# Side-chain swaps in a minibinder for a BadM/Rrf2 family regulator

Our target is a BadM/Rrf2 family transcriptional regulator from Bosea.

Target sequence: MRLTQFSEYALRLLIFAAAHPDRLVTVEEAATAYDISRTHLMKVANLLVRQDFLRGVRGRSGGLALARPAGEISLGALIRATEPAFAVMECFGEAQGRSLMSLERWRAIQSEAMAAYLAELDRHSLCDLAADPERFGIGQPAA

Starting binder: SDDDEDERELEDLERQIIDVARRLGGDERVIRRIREIFERAEDFGEDIIRSLRRVLRFLRLFAQ

Modelled complex:
């Protein structure tokens, strides 16, 4: 199962914010830390704010922080928000009472596999990923 | 602009996926969940649109 670049950037931005719990972070500094497009990461940040994974603070000293503690941010909820294709497939896996002699069995198997993947992610939180920020390349920058 | 084109394509995908859901016997609960997913999709880029097109193509195999 391959995540989109959007989902990977969302995870990285959330891990970055979780690694700095005592201050706000900016899209600019996260983009620099990960060497990725500020414009692309801004789109990711906007979604994460709209979906209540991050909160924005306006002003000169503004920035981004986690909207909730890292242990309360479900990876399953995050991936559903950043991978709508997975969420749509999950919807079709739930709604079946059906013909025995169709491709419904194959479709059900694929939808159930997606649901199992998301259910395993539901057992984990951002805290599980953010426990060792140095493994994700967000250790102390020079300066 | 590219953002306007993406929004129009997402609206088209939503309509088509909902149409497939109805043909497959999906009830209003399924339709409502699909709409909620697409309400959030405005913020996505081209990779998500491509993924949703693949989902639509796959689902159409069952709604012929």
């Amino acid at each position: 199962m391959r995540l989109t670049q959007f989902s990977e950037y969302a995870l990285r931005l959330l891990i970055f914010a979780a690694a700095h719990p005592d201050r706000l972070v900016t899209v600019e500094e996260a983009a620099t830390a990960y060497d990725i497009s500020r414009t692309h990461l801004m789109k990711v940040a906007n979604l994460l704010v709209r979906q209540d994974f991050l909160r924005g603070v306006r002003g000169r000293s503004g920035g981004l922080a986690l909207a909730r503690p890292a242990g309360e941010i479900s990876l399953g909820a995050l991936i559903r928000a950043t991978e709508p294709a997975f969420a749509v497939m999950e919807c079709f896996g739930e709604a079946q009472g059906r013909s025995l002699m169709s491709l419904e069995r194959w479709r059900a198997i694929q939808s159930e596999a997606m649901a199992a993947y998301l259910a395993e992610l539901d057992r984990h939180s951002l805290c599980d990923l953010a426990a060792d920020p140095e493994r994700f390349g967000i250790g102390q920058p020079a300066a | 602009s590219d953002d306007d084109e993406d929004e129009r394509e997402l609206e088209d995908l939503e309509r088509q996926i909902i149409d497939v859901a109805r043909r497959l016997g999906g009830d209003e609960r399924v339709i409502r969940r699909i709409r909620e997913i697409f309400e959030r999709a405005e913020d996505f880029g081209e990779d998500i649109i491509r993924s949703l097109r693949r989902v639509l193509r796959f689902l159409r195999l069952f709604a012929q």

Every structure and binding outcome here is computed, and none is measured.

## 1. L52V

We begin with the swap L52V, and the predicted effect on binding is essentially nil. In the binder's third helix, L52 rests against target P84 and A85, and valine reaches both. Elsewhere, binder F38 picks up target V88 while binder D47 leaves target T4. Apparently either aliphatic side chain serves here. The starting design remains our parent, the best design so far.

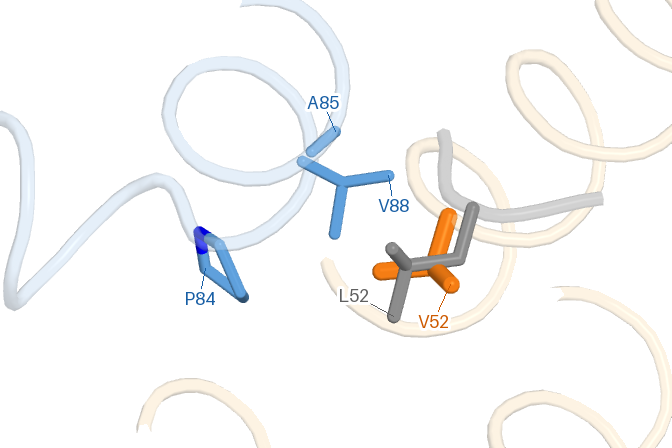
L52V beside target P84, A85 and V88, with the old side chain gray, the new one orange and target residues blue. These views use one predicted model apiece and draw its polar contacts as dashes; the text follows the consensus of the predictions, so the two can differ.

## 2. F44M

If the binder takes F44M, its complex is predicted to form far more readily. Position 44 lies in the loop between the second and third helices, and methionine meets the same target residues as phenylalanine: F6, L47, T82 and P84. Perhaps a flexible chain fits this largely nonpolar patch better than a rigid ring. Binder V20 also gains target F92, and binder D43 moves its salt bridge from target R50 to K43. This mutant becomes the parent.

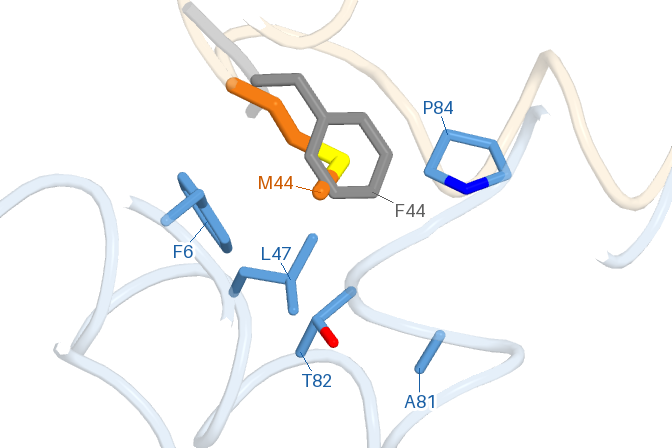
F44M among target F6, L47, A81, T82 and P84.

## 3. V30M/M44Q

The verdict on V30M/M44Q is that it seems to help predicted binding. In the second helix, V30 only grazes target C91, whereas the longer methionine lies against C91, F92, A95 and M101. In the loop, Q44 keeps target F6 and L47 and adds a hydrogen bond to the backbone of A81. Binder R33 also gains a salt bridge with target E90.

Both the wider nonpolar contact and the hydrogen bond could help, but we cannot divide the credit. We carry both swaps forward.

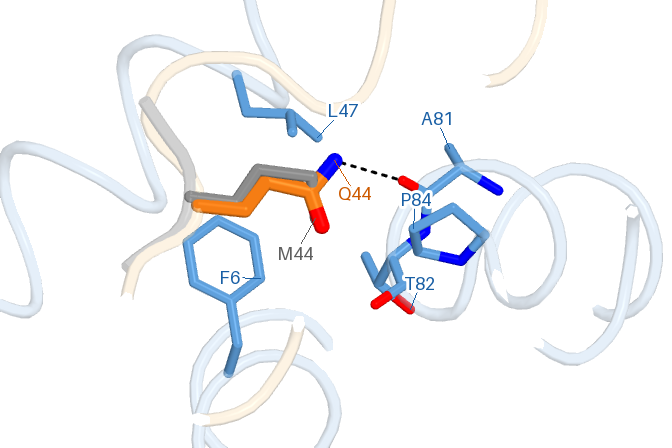
M44Q with target F6, L47, A81, T82 and P84.

## 4. R29V

Next comes R29V, and what follows is weaker predicted binding. Binder R29 sits near target R98, so you might expect that removing a positive charge would bring relief. Yet valine finds no lasting partner, binder R33 loses its salt bridge with target E90, and binder L24 loses target M101. Those indirect losses may outweigh any repulsion removed, and we keep the parent.

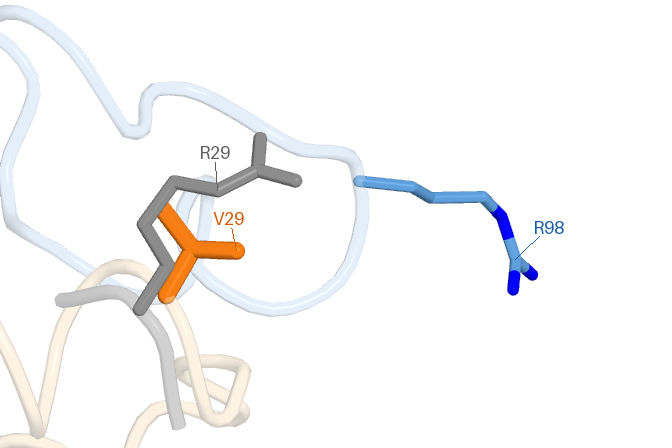
R29V and target R98.

## 5. F58Y

Give the parent F58Y, and the complex is expected to form less readily. From the third helix, F58 lies against target M89, R107 and Q110. Tyrosine keeps M89 and R107 but loses Q110, and binder L24 again parts from target M101. The only chemical addition is a hydroxyl, so we might infer that this site accommodates a longer, polar-tipped ring poorly. The parent stays.

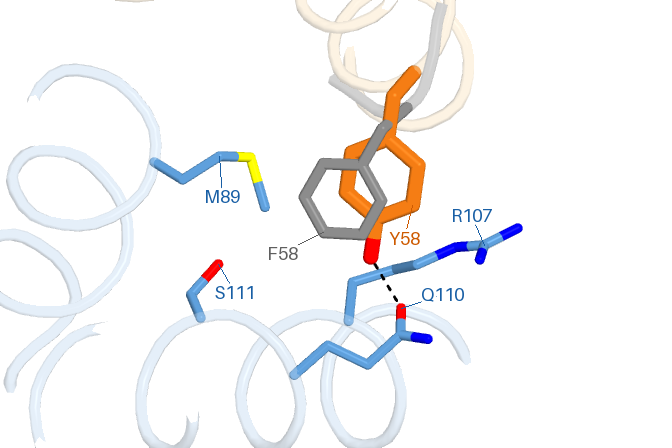
F58Y beside target M89, R107, Q110 and S111.

## 6. R40L/F58Y

Our reading of R40L/F58Y is that it seems to hurt predicted binding badly. In the second helix, R40 touches target Q51 and makes a backbone hydrogen bond to R50. Leucine keeps Q51 and adds A81, but the bond disappears. Binder Y58 now loses target M89 and only brushes R107 and Q110.

The setback exceeds that of F58Y alone, suggesting that leucine adds a cost, at least in this company. Neither swap is kept.

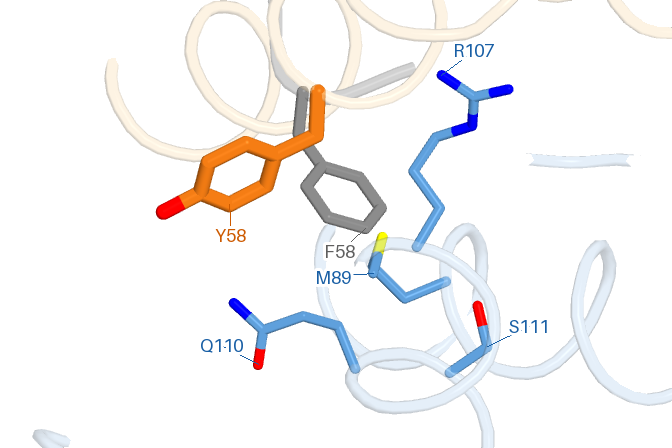
The F58Y swap of R40L/F58Y, with target M89, R107, Q110 and S111.

## 7. I48V/L59V

We shorten two side chains in the third helix with I48V/L59V, and the prediction is impaired binding. Binder position 48 still touches target P84, and position 59 still touches target F92, so the contacts alone do not explain it. Valine may fill one or both spaces less snugly, even though it is tolerated at binder position 52. We stay with the parent.

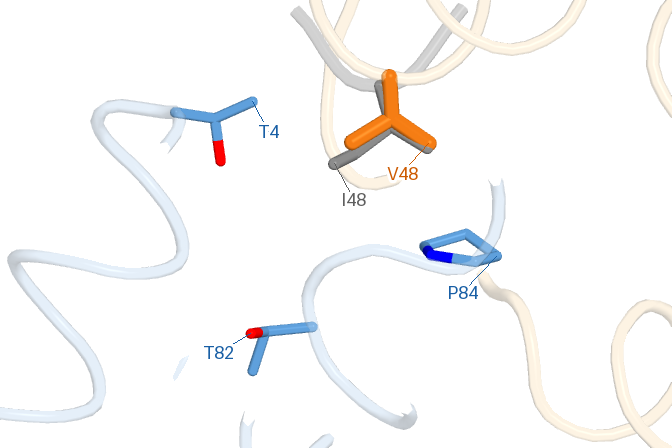
I48V near target T4, T82 and P84.

## 8. F62A

With F62A, the modelled complex forms about as readily as before. Near the end of the third helix, F62 leans on target L103, E104 and R107. Alanine still reaches L103 and R107, and its backbone forms a hydrogen bond with that of E104. Such a bond needs no large side chain, which may be why the ring appears dispensable. With no clear gain, the parent keeps F62.

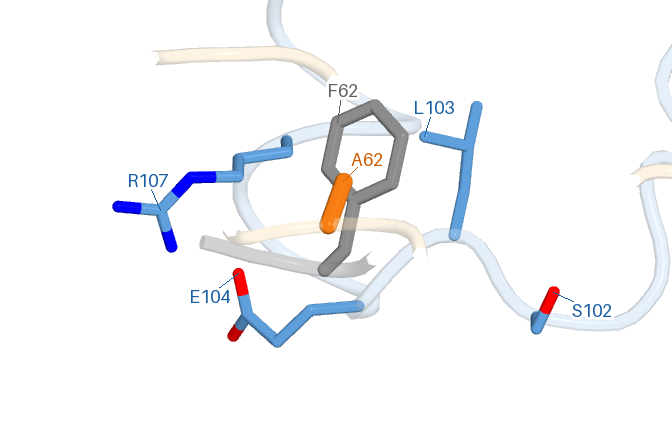
F62A alongside target S102, L103, E104 and R107.

## 9. R40I/L61A

As for R40I/L61A, the pair seems to improve predicted binding. Isoleucine at binder position 40 gives up the backbone hydrogen bond to target R50 and sits against Q51 and A81. In the third helix, A61 maintains leucine's contact with target R107.

Notice that leucine at position 40 reaches the same partners in mutant 6, which fares poorly. The difference could lie in the shape of the side chain or in the accompanying swap, so we cannot credit isoleucine alone. This double mutant is our new parent.

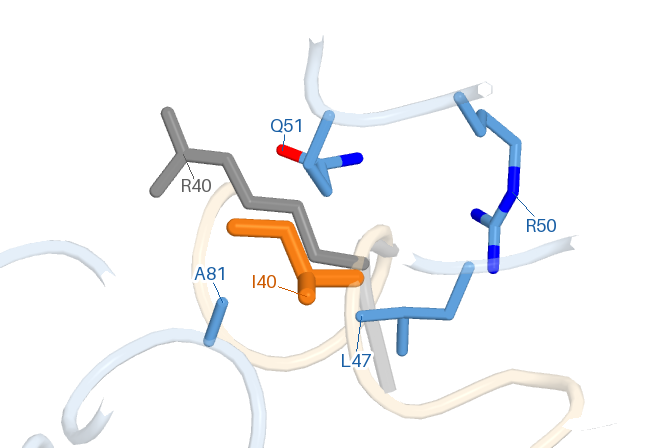
R40I with target L47, R50, Q51 and A81.

## 10. I37V/F58L

Now we apply I37V/F58L, and a large drop in predicted binding follows. In the second helix, I37 spans target P84, A87 and V88, and valine falls short of V88. Leucine at binder position 58 loses target M89 and Q110 and scarcely reaches R107. Binder V20, L24 and M30 shed contacts too. Trimming both side chains seems to loosen the wider interface, though we cannot say which matters more. The parent stands.

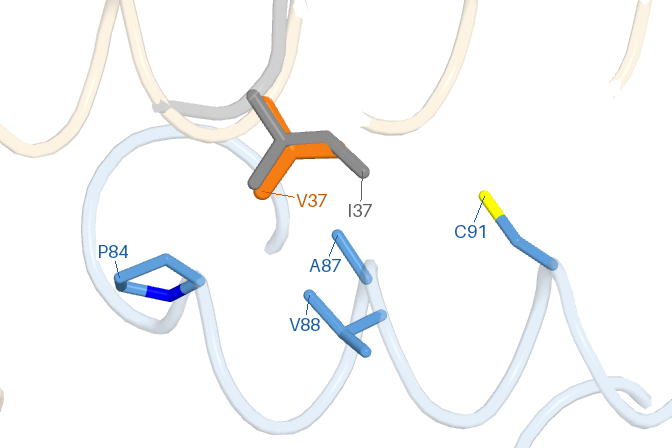
I37V beside target P84, A87, V88 and C91.

## 11. D47E/F58Y

If we make D47E/F58Y, the complex is predicted to form less readily. D47, early in the third helix, has no stable target partner. The longer glutamate reaches target T4 and hydrogen-bonds to the backbone of Q5. Meanwhile, binder Y58 loses target M89 and Q110 and only skims R107. Whatever the glutamate adds, it apparently cannot offset the lost ring packing, and we keep neither swap.

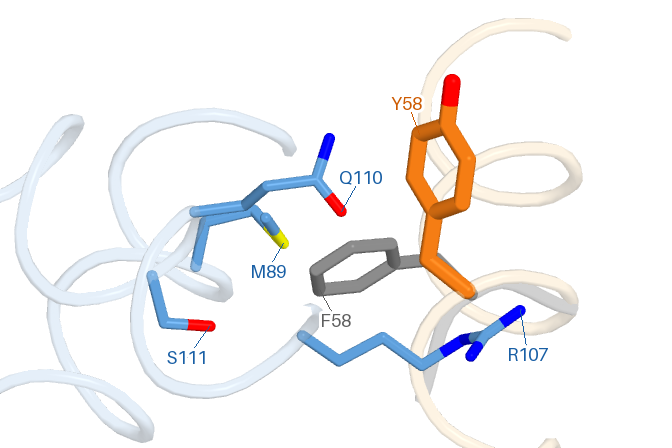
The F58Y swap of D47E/F58Y, with target M89, R107, Q110 and S111.

## 12. L24F/A63L

The verdict on L24F/A63L is that it seems to do great harm to predicted binding. In the first helix, L24 touches target F92 and L103, and phenylalanine keeps F92 but trades L103 for M101. Position 63, in the third helix, makes no persistent target contact as either alanine or leucine. A bulky ring may fit awkwardly beside target F92, although an indirect effect of A63L remains possible. The parent is unchanged.

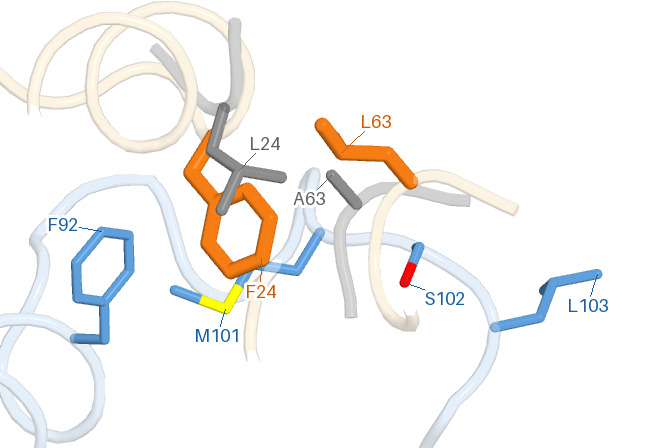
L24F/A63L with target F92, M101, S102 and L103.

## 13. R33Y/A61V

We change the parent by R33Y/A61V, and predicted binding is severely impaired. From the second helix, R33 forms salt bridges with target E90 and E94. Neutral tyrosine cannot replace them. It keeps target C91, but in a shifted pose it meets L47 and R50 and hydrogen-bonds to Q51. Binder position 61 leaves target R107 and just grazes R105, while binder I40 loses target Q51 and A81.

The charge pairs may help hold the binder in register, though this mutant does not test them alone. We drop both swaps.

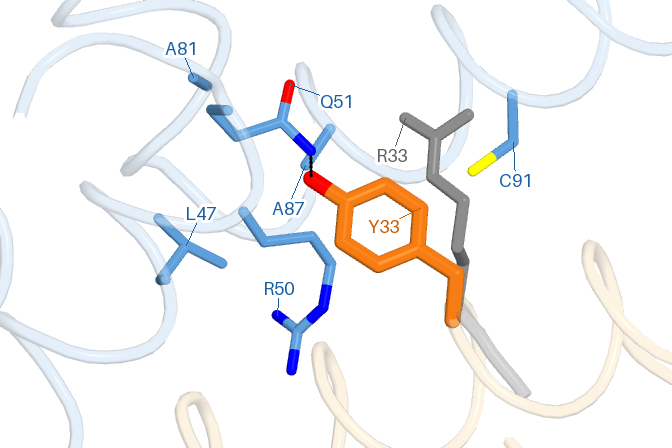
R33Y with target L47, R50, Q51 and C91, the old binder overlaid on the new pose.

## 14. F58Y

Put F58Y alone into the current parent, and the complex is expected to form less readily. As in mutant 5, tyrosine holds target M89 and R107 but lets go of Q110. A new contact between binder L24 and target L100 apparently does not compensate. We have now seen the hydroxyl carry a predicted cost in two different parents, and F58 stays.

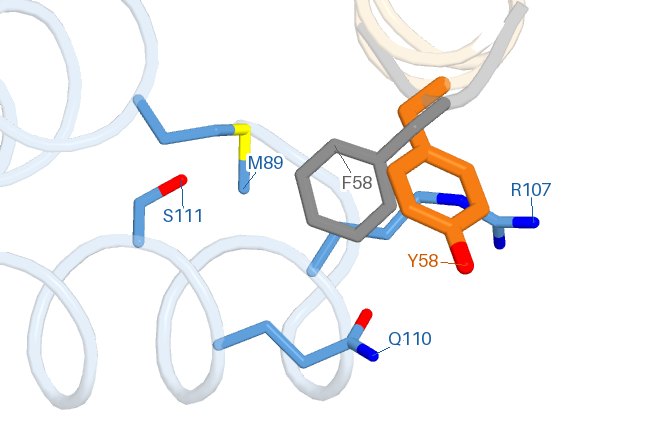
F58Y among target M89, R107, Q110 and S111.

## 15. L24M/Q44W

Our reading of L24M/Q44W is that it seems to weaken predicted binding greatly. In this parent, Q44 nestles against target F6, L47 and T82 and bonds to the backbone of A81. Tryptophan retains only F6 of these, meeting target Q5, Y9, H40 and V44 as the binder moves. Binder M24 keeps target F92, loses L103 and makes a backbone hydrogen bond to Q96.

Binder R33 also loses target E90, and binder F58 loses target R107. The large indole may force the move, but the two swaps are not separated. Neither is retained.

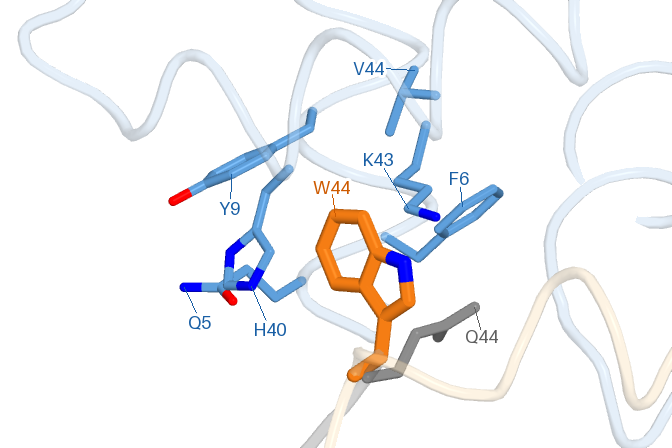
Q44W with target Q5, F6, Y9, H40 and V44, the old binder overlaid on the new pose.

## 16. M30F/I37M

We alter the second helix with M30F/I37M, and the result is a steep fall in predicted binding. In the parent, M30 covers target C91, F92 and A95, while I37 covers target P84, A87 and V88. The mutant cannot be placed reliably on the target, so we have no new contacts to interpret. A mismatch of shape is plausible, since both swaps remain hydrophobic. We keep the parent.

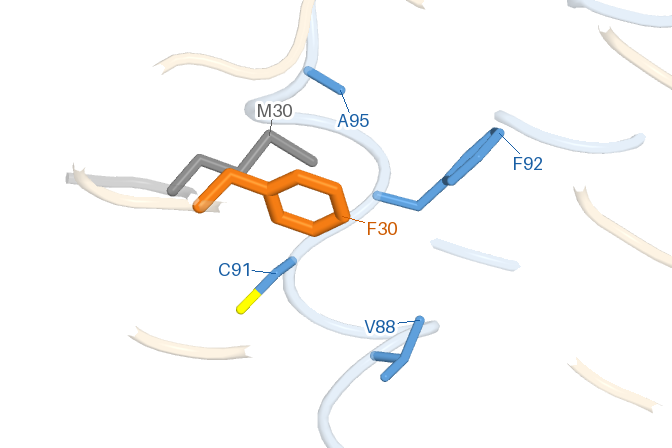
M30F with target V88, C91, F92 and A95.

## 17. G25T/F58L

If the binder undergoes G25T/F58L, its complex is predicted to form far less readily. G25, in the loop after the first helix, has no regular target contact, and threonine merely brushes target A95. Binder L58 keeps target R107 but loses M89 and Q110, echoing mutant 10. The missing ring is a reasonable suspect, although replacing glycine could also strain the loop. Neither swap is adopted.

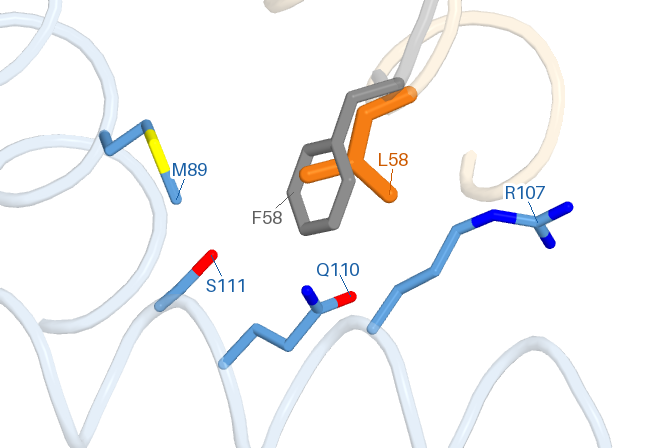
F58L beside target M89, R107, Q110 and S111.

## What this target wants from a binder

Our best design is mutant 9, which carries V30M/R40I/F44Q/L61A relative to the start and is predicted to bind far better.

Final binder: SDDDEDERELEDLERQIIDVARRLGGDERMIRRIREIFEIAEDQGEDIIRSLRRVLRFLRAFAQ

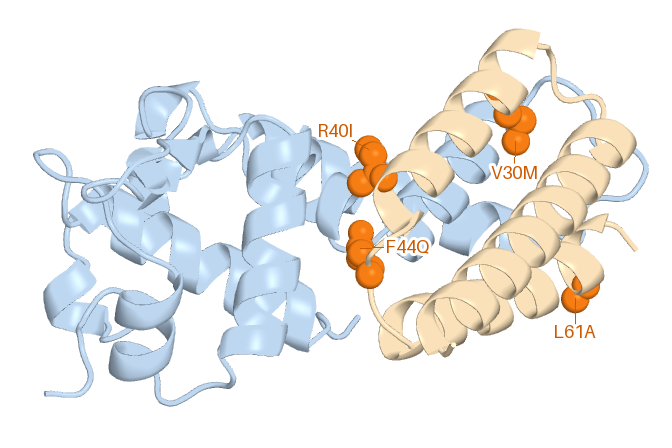
The final complex, with the target pale blue, the binder pale orange and the side chains of V30M/R40I/F44Q/L61A as orange spheres.

The predictions favor a closely fitted hydrophobic face along the target's stretch from P84 to F92. Binder I17, V20, A21, L24, M30, I34 and L59 gather around target F92, while binder I37, I48, L52 and V55 cover the region from target P84 to M89. At binder position 58, they favor phenylalanine against target M89, R107 and Q110.

At binder position 44, they favor a slender, flexible chain: methionine over phenylalanine, and better still glutamine paired with M30. They also favor I40 together with A61, and appear to prefer keeping binder R29, along with R33 opposite target E90 and E94. Binder positions 52 and 62 tolerate valine and alanine, respectively.

What should we avoid? The clearest predicted liability is tyrosine at binder position 58. With less certainty, because the swaps come in pairs, the predictions also disfavor leucine there, shrinking positions 37, 48 and 59 to valine, and placing aromatic rings at 24, 30 or 33, or tryptophan at 44.